# Nanobody designs against an Armatimonadota DinB family protein

The target was a DinB family protein from an Armatimonadota bacterium.

Target sequence: MTLPLPACLYLVNSLDNTPAALTALLSPLPTNDPIWDTSPDPDRFPLREIVAHLADWEDVWRERLERTLIEDNPLIPRPDINQRAEKQGYADADPQESLAHFQERRVRLTTWLRSLPTDAWSRPARFDRMGDLTMDGLVALALAHDSYHVRQISEWLAAD

Starting nanobody, numbered sequentially along the chain: QVQLVESGGGSAQPGGSLRLSCAVSGSIDRILYMGWFRQAPGKQRELVARIRIGDGYPNYADSVKGRFTISRDNGWNTVYLQSNSLKPEDSAVYYCNVIVYDEERGLRERYWGQGTQVTVSS

The predicted pose of the binder on its target:
């Protein structure tokens, strides 16, 4: 069952909160500081790569949502995060450029989502390893993804 | 202290081959990545190839795919770049790069070799 339109738009409004949260957490950090390479263990992304990942995933989320609008119940695969991190060069990313990319792409994403007709929100997709979802569920997953990484950034900063 | 010793650079004819190697030594908690970057005069340093140590997954720049192969020895302390079908555009200083995790400091550190020149005659 698809959420009513006001609830869908509430999800979209909530997506706009993530850039402000990242700014509050990260704007105090110096550009060339070792803190950007901080991680609690070797297999977890440091701050630099978390921010690069968020910026990169804007393109991934946009593609997923566009396919759901255009294709008939598409199977949306889960990218291998570590392989994508290598191809996109997260380890070499400038955090300030990543933050700017994320903010710009997020404004474009939420502007686009607000332009969608009501019946777009019920369009189905099969999301690998998460099952059958509609457009509203995919947007909710994008928000959950934001929340996970904001918490992760907070934890990395507190551990420093 | 981490030390990187590069070897195998030099001159080649177009279509030729060179094998670069980089031996990593010193006090190292955990190597995460080993690889090669290159820089031609007046250009920015660019990734050529990198291997993720945990699973051996390689990543190549588009300009070298199918021509260059990155590999490592069983000890994981030496990385190789087999550079085949060389072109004049491959001429650059090649730098070995490793990314290590410092367990005491809780952060990743990058180490660079001094560079080795590769020259492919035009």
């Amino acid at each position: 069952m698809t959420l009513p339109l006001p609830a869908c738009l509430y999800l979209v409004n909530s997506l706009d909160n993530t850039p402000a949260a990242l700014t509050a957490l990260l704007s105090p950090l110096p550009t060339n500081d070792p803190i950007w390479d901080t991680s609690p263990d070797p297999d977890r992304f440091p701050l630099r790569e978390i921010v690069a990942h968020l910026a990169d995933w804007e393109d991934v989320w946009r593609e997923r949502l566009e396919r759901t609008l255009i294709e008939d119940n598409p199977l949306i695969p889960r990218p291998d995060i570590n392989q994508r991190a290598e191809k996109q060069g997260y380890a070499d990313a400038d955090p300030q450029e990543s933050l700017a990319h994320f903010q710009e792409r997020r404004v474009r994403l939420t502007t686009w989502l607000r332009s969608l007709p009501t019946d777009a929100w019920s369009r189905p997709a099969r999301f690998d390893r998460m099952g059958d979802l509609t457009m509203d569920g995919l947007v909710a997953l994008a928000l959950a993804h934001d929340s996970y990484h904001v918490r992760q950034i907070s934890e990395w900063l507190a551990a420093d | 202290q981490v030390q990187l010793v590069e070897s195998g650079g030099g001159s080649a004819q177009p279509g030729g081959s060179l094998r670069l190697s980089c031996a990593v030594s010193g006090s190292i908690d955990r190597i995460l990545y080993m690889g090669w970057f290159r820089q031609a005069p007046g250009k920015q340093r660019e990734l050529v190839a990198r291997i993720r140590i945990g699973d051996g997954y390689p990543n190549y720049a588009d300009s070298v795919k199918g021509r260059f192969t990155i590999s490592r020895d069983n000890g994981w302390n030496t990385v190789y770049l087999q550079s085949n079908s060389l072109k004049p555009e491959d001429s650059a200083v090649y730098y070995c790069n490793v990314i290590v995790y410092d367990e005491e400091r809780g952060l990743r550190e990058r180490y660079w070799g001094q560079g080795t020149q590769v020259t492919v005659s035009s």

All structures and binding effects described here were predicted, and none were measured.

## 1. N59H + L107Y + R110F

Binder Asn59 had hydrogen-bonded to the backbone of target Glu86, and Leu107 had grazed target Pro34, Asp37 and Thr38. Binder Arg110 had bonded to target Ala91's backbone and formed a salt bridge with Asp92. With these swaps, the binder was predicted to bind less tightly, and the starting design remained the template. No reliable pose emerged, though losing the polar contacts may have contributed.

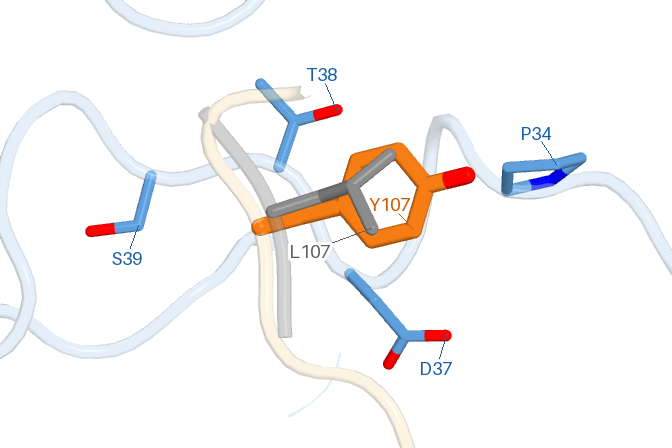
L107Y laid onto the earlier pose near target Pro34, Asp37, Thr38 and Ser39, with the old side chain gray, the new one orange and target residues blue. Here and below, any dashes link polar atoms that lie close in one sampled model; some don't hold up in repeat predictions, and the text doesn't count them.

## 2. R52K + G106K + R108H

Binder Arg52 had brushed target Asn82 and Glu86, while Gly106 and Arg108 had paired backbones with target Ser39 and Asp37. Arg108 had also contacted target Pro42, Arg44 and Pro46 and formed a salt bridge with Glu49. Following these swaps, predicted binding was far stronger, and this design became the template.

Binder Lys52 packed against target Glu86, Lys106 against Pro40 and His108 against Pro46. Both backbone pairings survived, but the Glu49 bridge and binder Tyr33's hydrogen bond to target Glu86 disappeared. CDR3 may have settled better, since binder Tyr101 gained a bond to target Pro40's backbone and Leu107 rested on target Pro34.

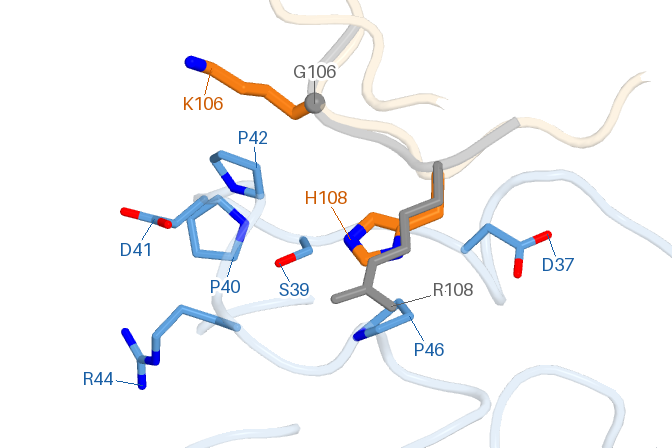
R108H and G106K beside target Asp37, Ser39, Pro40, Pro42, Arg44 and Pro46.

## 3. Y33S + R110L

Binder Tyr33 had only skimmed target Glu49, while Arg110 had held target Ala91 and Asp92 despite the like charge of nearby Arg48. Carrying these swaps, the modelled complex appeared far less stable, so the template was kept. The binder had no dependable pose. Leucine cannot form a salt bridge, which plausibly contributed.

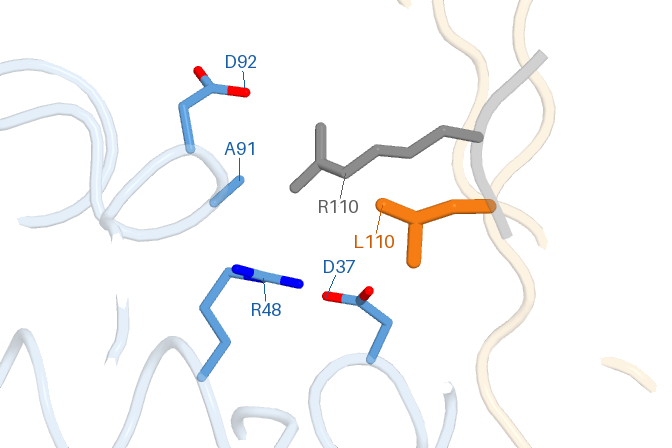
R110L near target Asp37, Arg48, Ala91 and Asp92.

## 4. Y33R

Binder Tyr33, in CDR1, had made just that light contact with target Glu49. Judged against the template, Y33R conferred improved predicted binding and was carried forward. Binder Arg33 formed salt bridges with both target Glu49 and Glu86. A long, positive side chain apparently suited the space between these two helical glutamates.

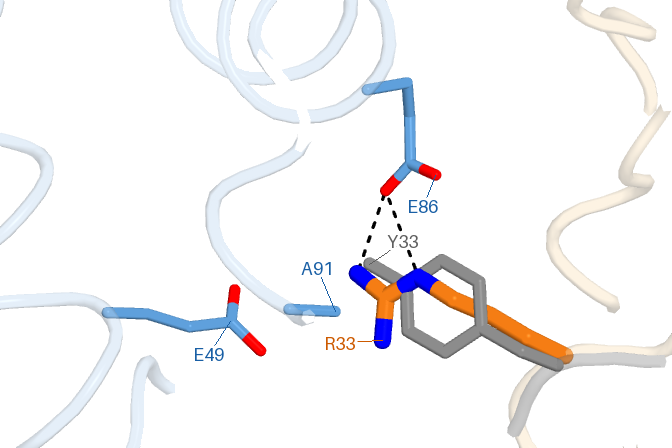
Y33R with target Glu49, Glu86 and Ala91.

## 5. D55S + Y101K

Binder Asp55 had lacked a lasting contact. Tyr101, in CDR3, had lain against target Asp41 and Pro42 and hydrogen-bonded to that loop's backbone. As a result of these swaps, much predicted affinity was lost, and the template stood. No trustworthy pose was found. A flexible lysine probably replaced the flat ring poorly, although D55S was not tested separately.

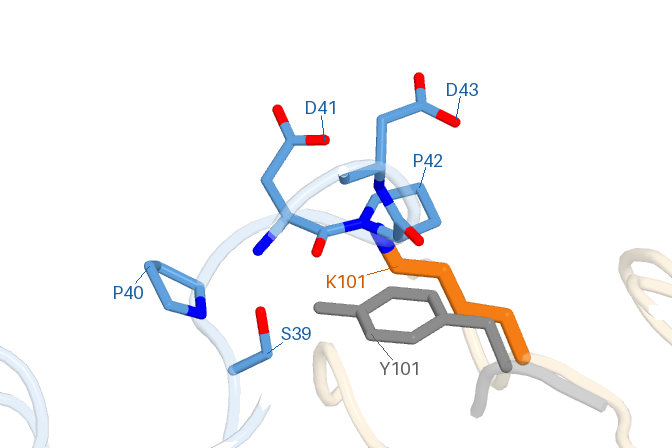
Y101K laid onto the earlier pose beside target Ser39 through Asp43.

## 6. P58L + E103Y

Neither binder Pro58 nor Glu103 had touched the target consistently. In terms of predicted binding, these swaps made the binder superior to the template, which it replaced.

Binder Leu58 still made no regular contact, but Tyr103 packed against target Pro42. Binder Tyr57 also gained packing with target Gln83 and Glu86, and Tyr101 with target Ser39. Aromatic rings pack well on proline, and removing a negative charge near an acidic loop may have helped, but an indirect effect of Leu58 was also possible.

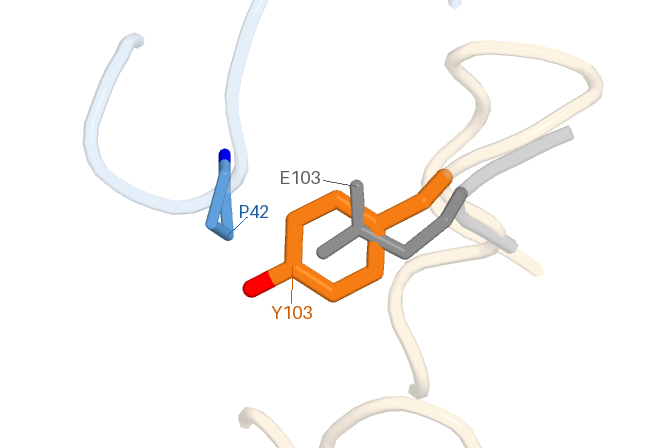
E103Y next to target Pro42.

## 7. Y101F

Binder Tyr101 had hydrogen-bonded to the backbone of target Ser39, Pro40 and Asp41 and packed against Ser39, Asp41 and Pro42. With Y101F, the binder was predicted to bind about as tightly, and the template was unchanged. Phe101 kept the packing without the hydrogen bonds, while binder Arg33 slipped off target Ala91. The ring therefore seemed more important than its hydroxyl.

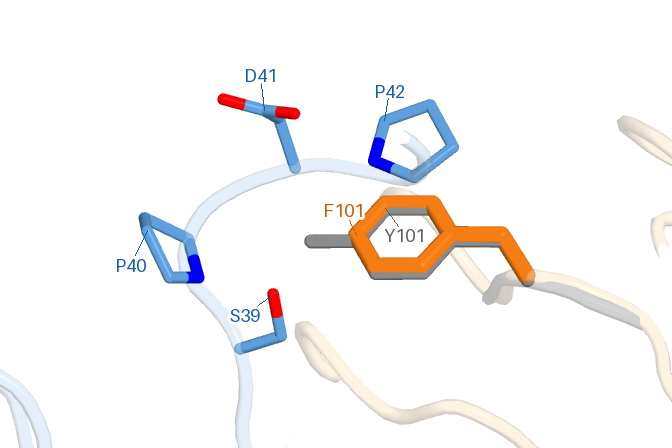
Y101F beside target Ser39, Pro40, Asp41 and Pro42.

## 8. R33H + Y57E + L107R

Binder Arg33 had bridged target Glu49 and Glu86, Tyr57 had rested on target Gln83 and Glu86, and Leu107 on target Pro34 and Thr38. Following these swaps, predicted binding was weaker, and they were dropped.

Binder His33 offered only a hydrogen bond to target Glu86, and Glu57 kept its packing but sat near the negative target Asp80. Binder Arg107 gained a salt bridge with target Asp160, which apparently could not offset the two lost bridges and the likely repulsion.

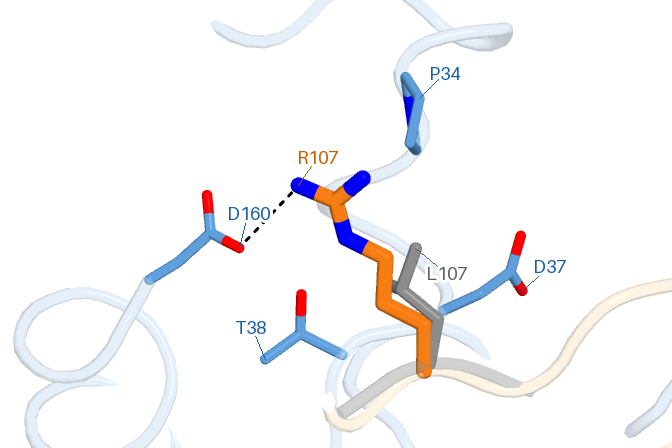
L107R among target Pro34, Asp37, Thr38 and Asp160.

## 9. Y101I + Y103R + R110T

Binder Tyr101 and Tyr103 had both leaned on target Pro42, while Arg110 had engaged target Ala91 and Asp92. Carrying these swaps, the complex was predicted to be far less stable, and the template stayed. Its pose was uncertain. Two rings and a salt-bridging arginine had gone together, so their costs could not be separated.

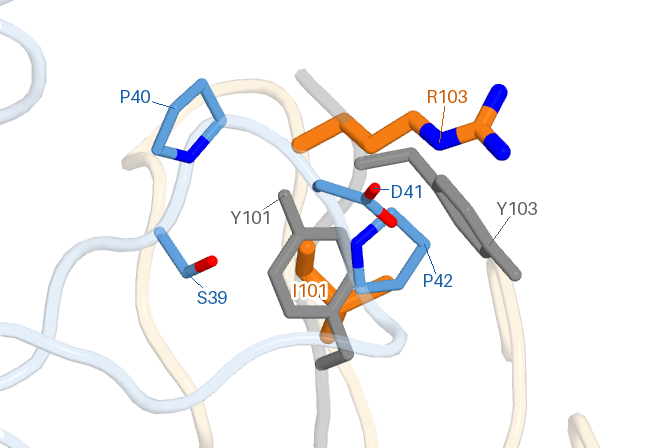
Y101I and Y103R beside target Ser39 through Pro42.

## 10. L32G + Y57W + L107P

Binder Leu32 had touched target Pro42, Tyr57 target Gln83 and Glu86, and Leu107 target Pro34 and Thr38. Judged against the template, these swaps greatly diminished predicted binding and were not kept. No convincing pose resulted. Glycine removed a packing side chain, and proline may have distorted the CDR3 backbone between two residues that paired with the target.

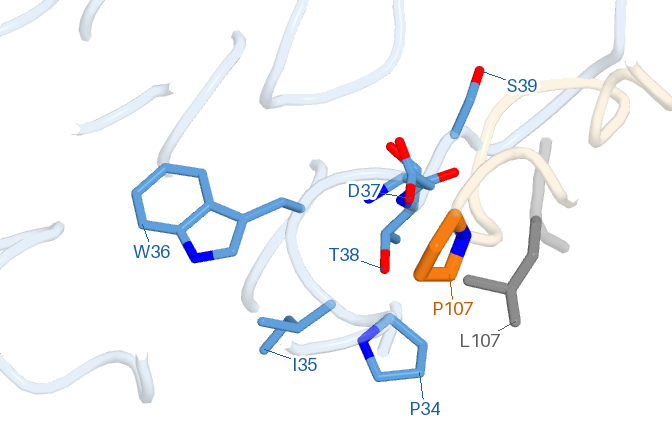
L107P laid onto the earlier pose along target Pro34 through Ser39.

## 11. R33I + L107F + R110Y

Binder Arg33 and Arg110 had formed salt bridges with target Glu49, Glu86 and Asp92, and Leu107 had contacted target Pro34 and Thr38. As a result of these swaps, predicted affinity fell sharply, so the template was retained.

Binder Ile33 only grazed target Glu86 and Ala91, and Phe107 still met target Pro34. Binder Tyr110 kept the bond to target Ala91 and packed against Asp37. Such neutral contacts probably could not replace the salt bridges.

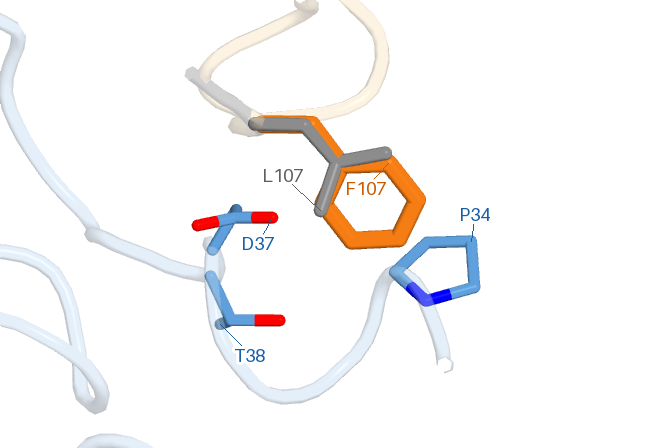
L107F near target Pro34, Asp37 and Thr38.

## 12. R33K + R105K + L107I

Binder Arg33 had paired with target Glu49 and Glu86, Arg105 had lacked a regular partner, and Leu107 had lain on target Pro34 and Thr38. In terms of predicted binding, these swaps left the binder roughly on par with the template, which stayed in place.

Binder Lys33 preserved both salt bridges, Lys105 remained free, and Ile107 shifted to target Asp37. This suggested that position 33 needed positive charge and reach more than arginine itself.

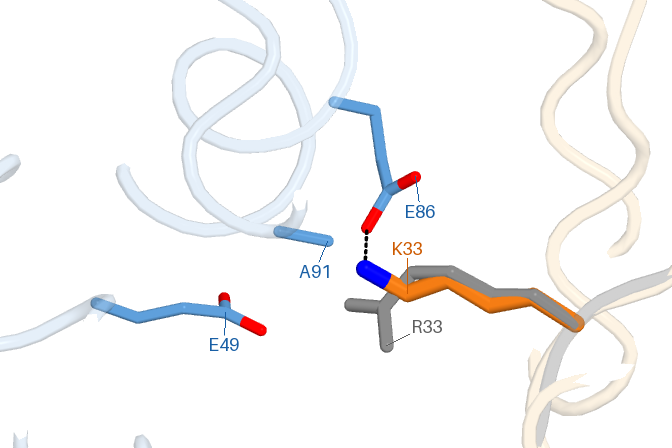
R33K with target Glu49, Glu86 and Ala91.

## 13. R33V + R110G

Binder Arg33 had tied down target Glu49 and Glu86, and Arg110 target Ala91 and Asp92. With these swaps, the binder was predicted to bind far less tightly, and the template held. Neither Val33 nor Gly110 kept a persistent contact, presumably because both were too short and uncharged.

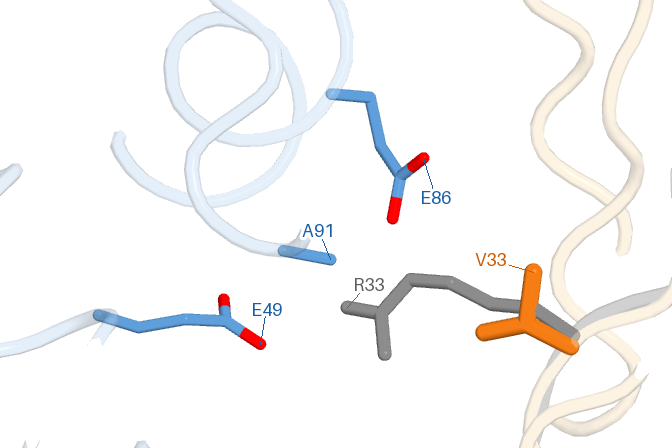
R33V near target Glu49, Glu86 and Ala91.

## 14. I99T + K106Y + L107V

Binder Ile99 had brushed target Ala91, Lys106 had paired backbones with target Ser39, and Leu107 had packed against target Pro34 and Thr38. Following these swaps, predicted binding was much weaker, and the design was set aside.

Binder Thr99 lost contact, Tyr106 kept the backbone bond, and Val107 moved to target Asp37. Binder Arg33 and Tyr101 lost some packing, while Lys52 gained a salt bridge with target Glu86. These modest shifts did not explain so large a drop.

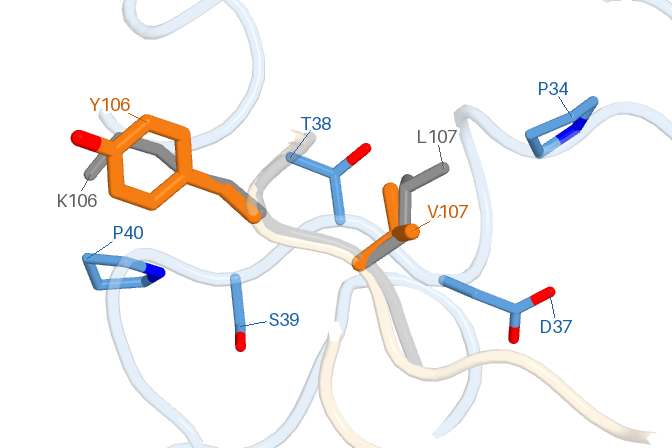
K106Y and L107V near target Pro34 and Asp37 through Pro40.

## 15. K106G + H108R

Binder Lys106 and His108 had paired backbones with target Ser39 and Asp37, and His108 had also contacted target Arg44 and Pro46. Carrying these reversions to the starting residues, the modelled complex appeared less stable, and the template was kept.

Binder Arg108 regained its salt bridge with target Glu49, but Tyr101 loosened on target Ser39 and Pro40, and Arg33 left target Ala91. Arg108 may have competed with Arg33 for Glu49, or glycine may have made CDR3 too flexible.

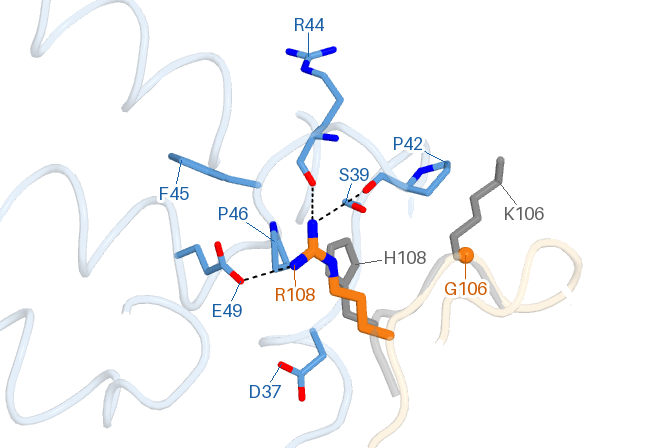
H108R and K106G near target Asp37, Ser39, Pro42, Arg44, Pro46 and Glu49.

## 16. L32W + H108K

Binder Leu32 had rested on target Pro42, and His108 had contacted target Asp37, Arg44 and Pro46. Judged against the template, these swaps conferred much poorer predicted binding and were discarded.

Binder Trp32 hydrogen-bonded to target Pro42's backbone, and Lys108 kept the histidine's contacts while adding Pro42. Binder Arg33 and Tyr101 lost some packing. The contacts explained little, though tryptophan may have crowded the site.

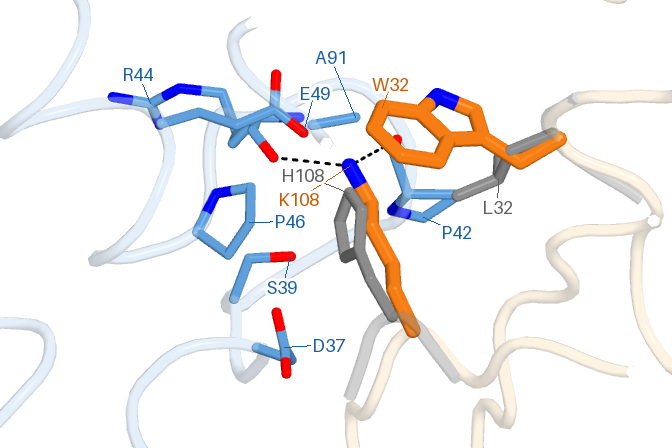
H108K and L32W near target Asp37, Pro42, Arg44, Pro46 and Ala91.

## 17. L32F + Y101F + L107I

Binder Leu32 had touched target Pro42, Tyr101 target Ser39 through Pro42, and Leu107 target Pro34 and Thr38. As a result of these swaps, a great deal of predicted affinity was lost, leaving the template unchanged.

Binder Phe32 and Phe101 still packed against target Pro42, and Ile107 met target Asp37. Binder His108 gained contacts, but Arg30 lost both target Pro42 and its salt bridge with Asp43. Y101F and L107I had been tolerated in designs 7 and 12, so the bulkier Phe32 was the likeliest cause, although the combination could have mattered.

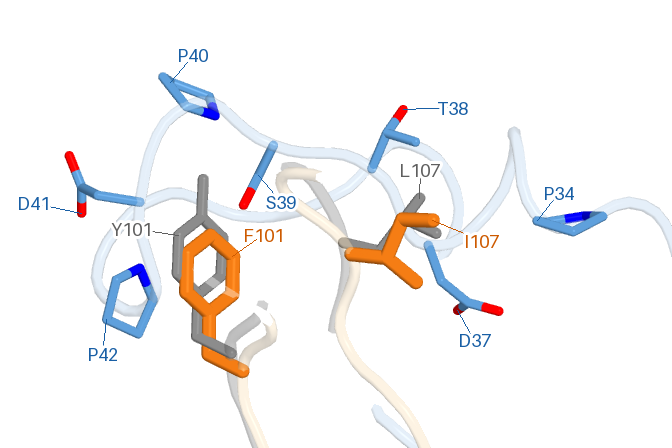
Y101F and L107I along target Pro34 and Asp37 through Pro42.

## 18. R33P + I99Y + R110L

Binder Arg33 and Arg110 had bridged to target Glu49, Glu86 and Asp92, while Ile99 had skimmed target Ala91. In terms of predicted binding, these swaps made the binder far inferior to the template and were not adopted.

Binder Pro33 only brushed target Glu86, and Leu110 had no lasting contact. Binder Tyr99 gained a hydrogen bond to target Ala91's backbone, probably too little to make up for the lost charge pairs.

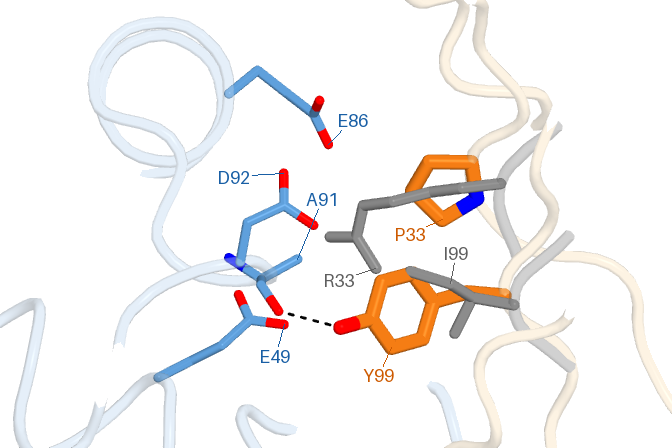
R33P and I99Y near target Glu49, Glu86, Ala91 and Asp92.

## The final design and the target's preferences

Design 6 was the best overall, carrying Y33R + R52K + P58L + E103Y + G106K + R108H. It had a confidently modelled interface and far better predicted binding than the start.

Final sequence: QVQLVESGGGSAQPGGSLRLSCAVSGSIDRILRMGWFRQAPGKQRELVARIKIGDGYLNYADSVKGRFTISRDNGWNTVYLQSNSLKPEDSAVYYCNVIVYDYERKLHERYWGQGTQVTVSS

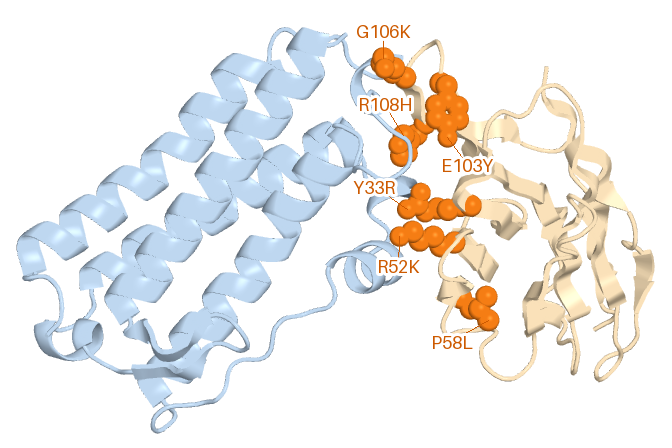
The final complex, with the target pale blue, the binder pale orange and side chains that differ from the start as orange spheres.

The predictions favored positive charges facing the target's acidic helices. Arginine or lysine at binder position 33 reached target Glu49 and Glu86, while Arg50 and Arg110 paired with target Asp92. Every design that replaced Arg110 fared worse, though each also carried other swaps.

Along the target loop from Ser39 to Pro46, they favored close packing: tyrosine or phenylalanine at binder position 101, probably tyrosine at 103, and leucine at 32, beside Arg30 and its bridge to target Asp43. Binder Lys106 and His108, which paired backbones with target Ser39 and Asp37, were preferred together over the starting residues. Leucine or isoleucine suited position 107 between them.

The predictions argued against uncharged replacements for binder Arg33 or Arg110, removing the ring at 101, and glycine or bulky aromatics at 32, with most of this evidence coming from combined swaps. A new salt bridge or hydrogen bond did not ensure better predicted binding when existing contacts were lost along the way.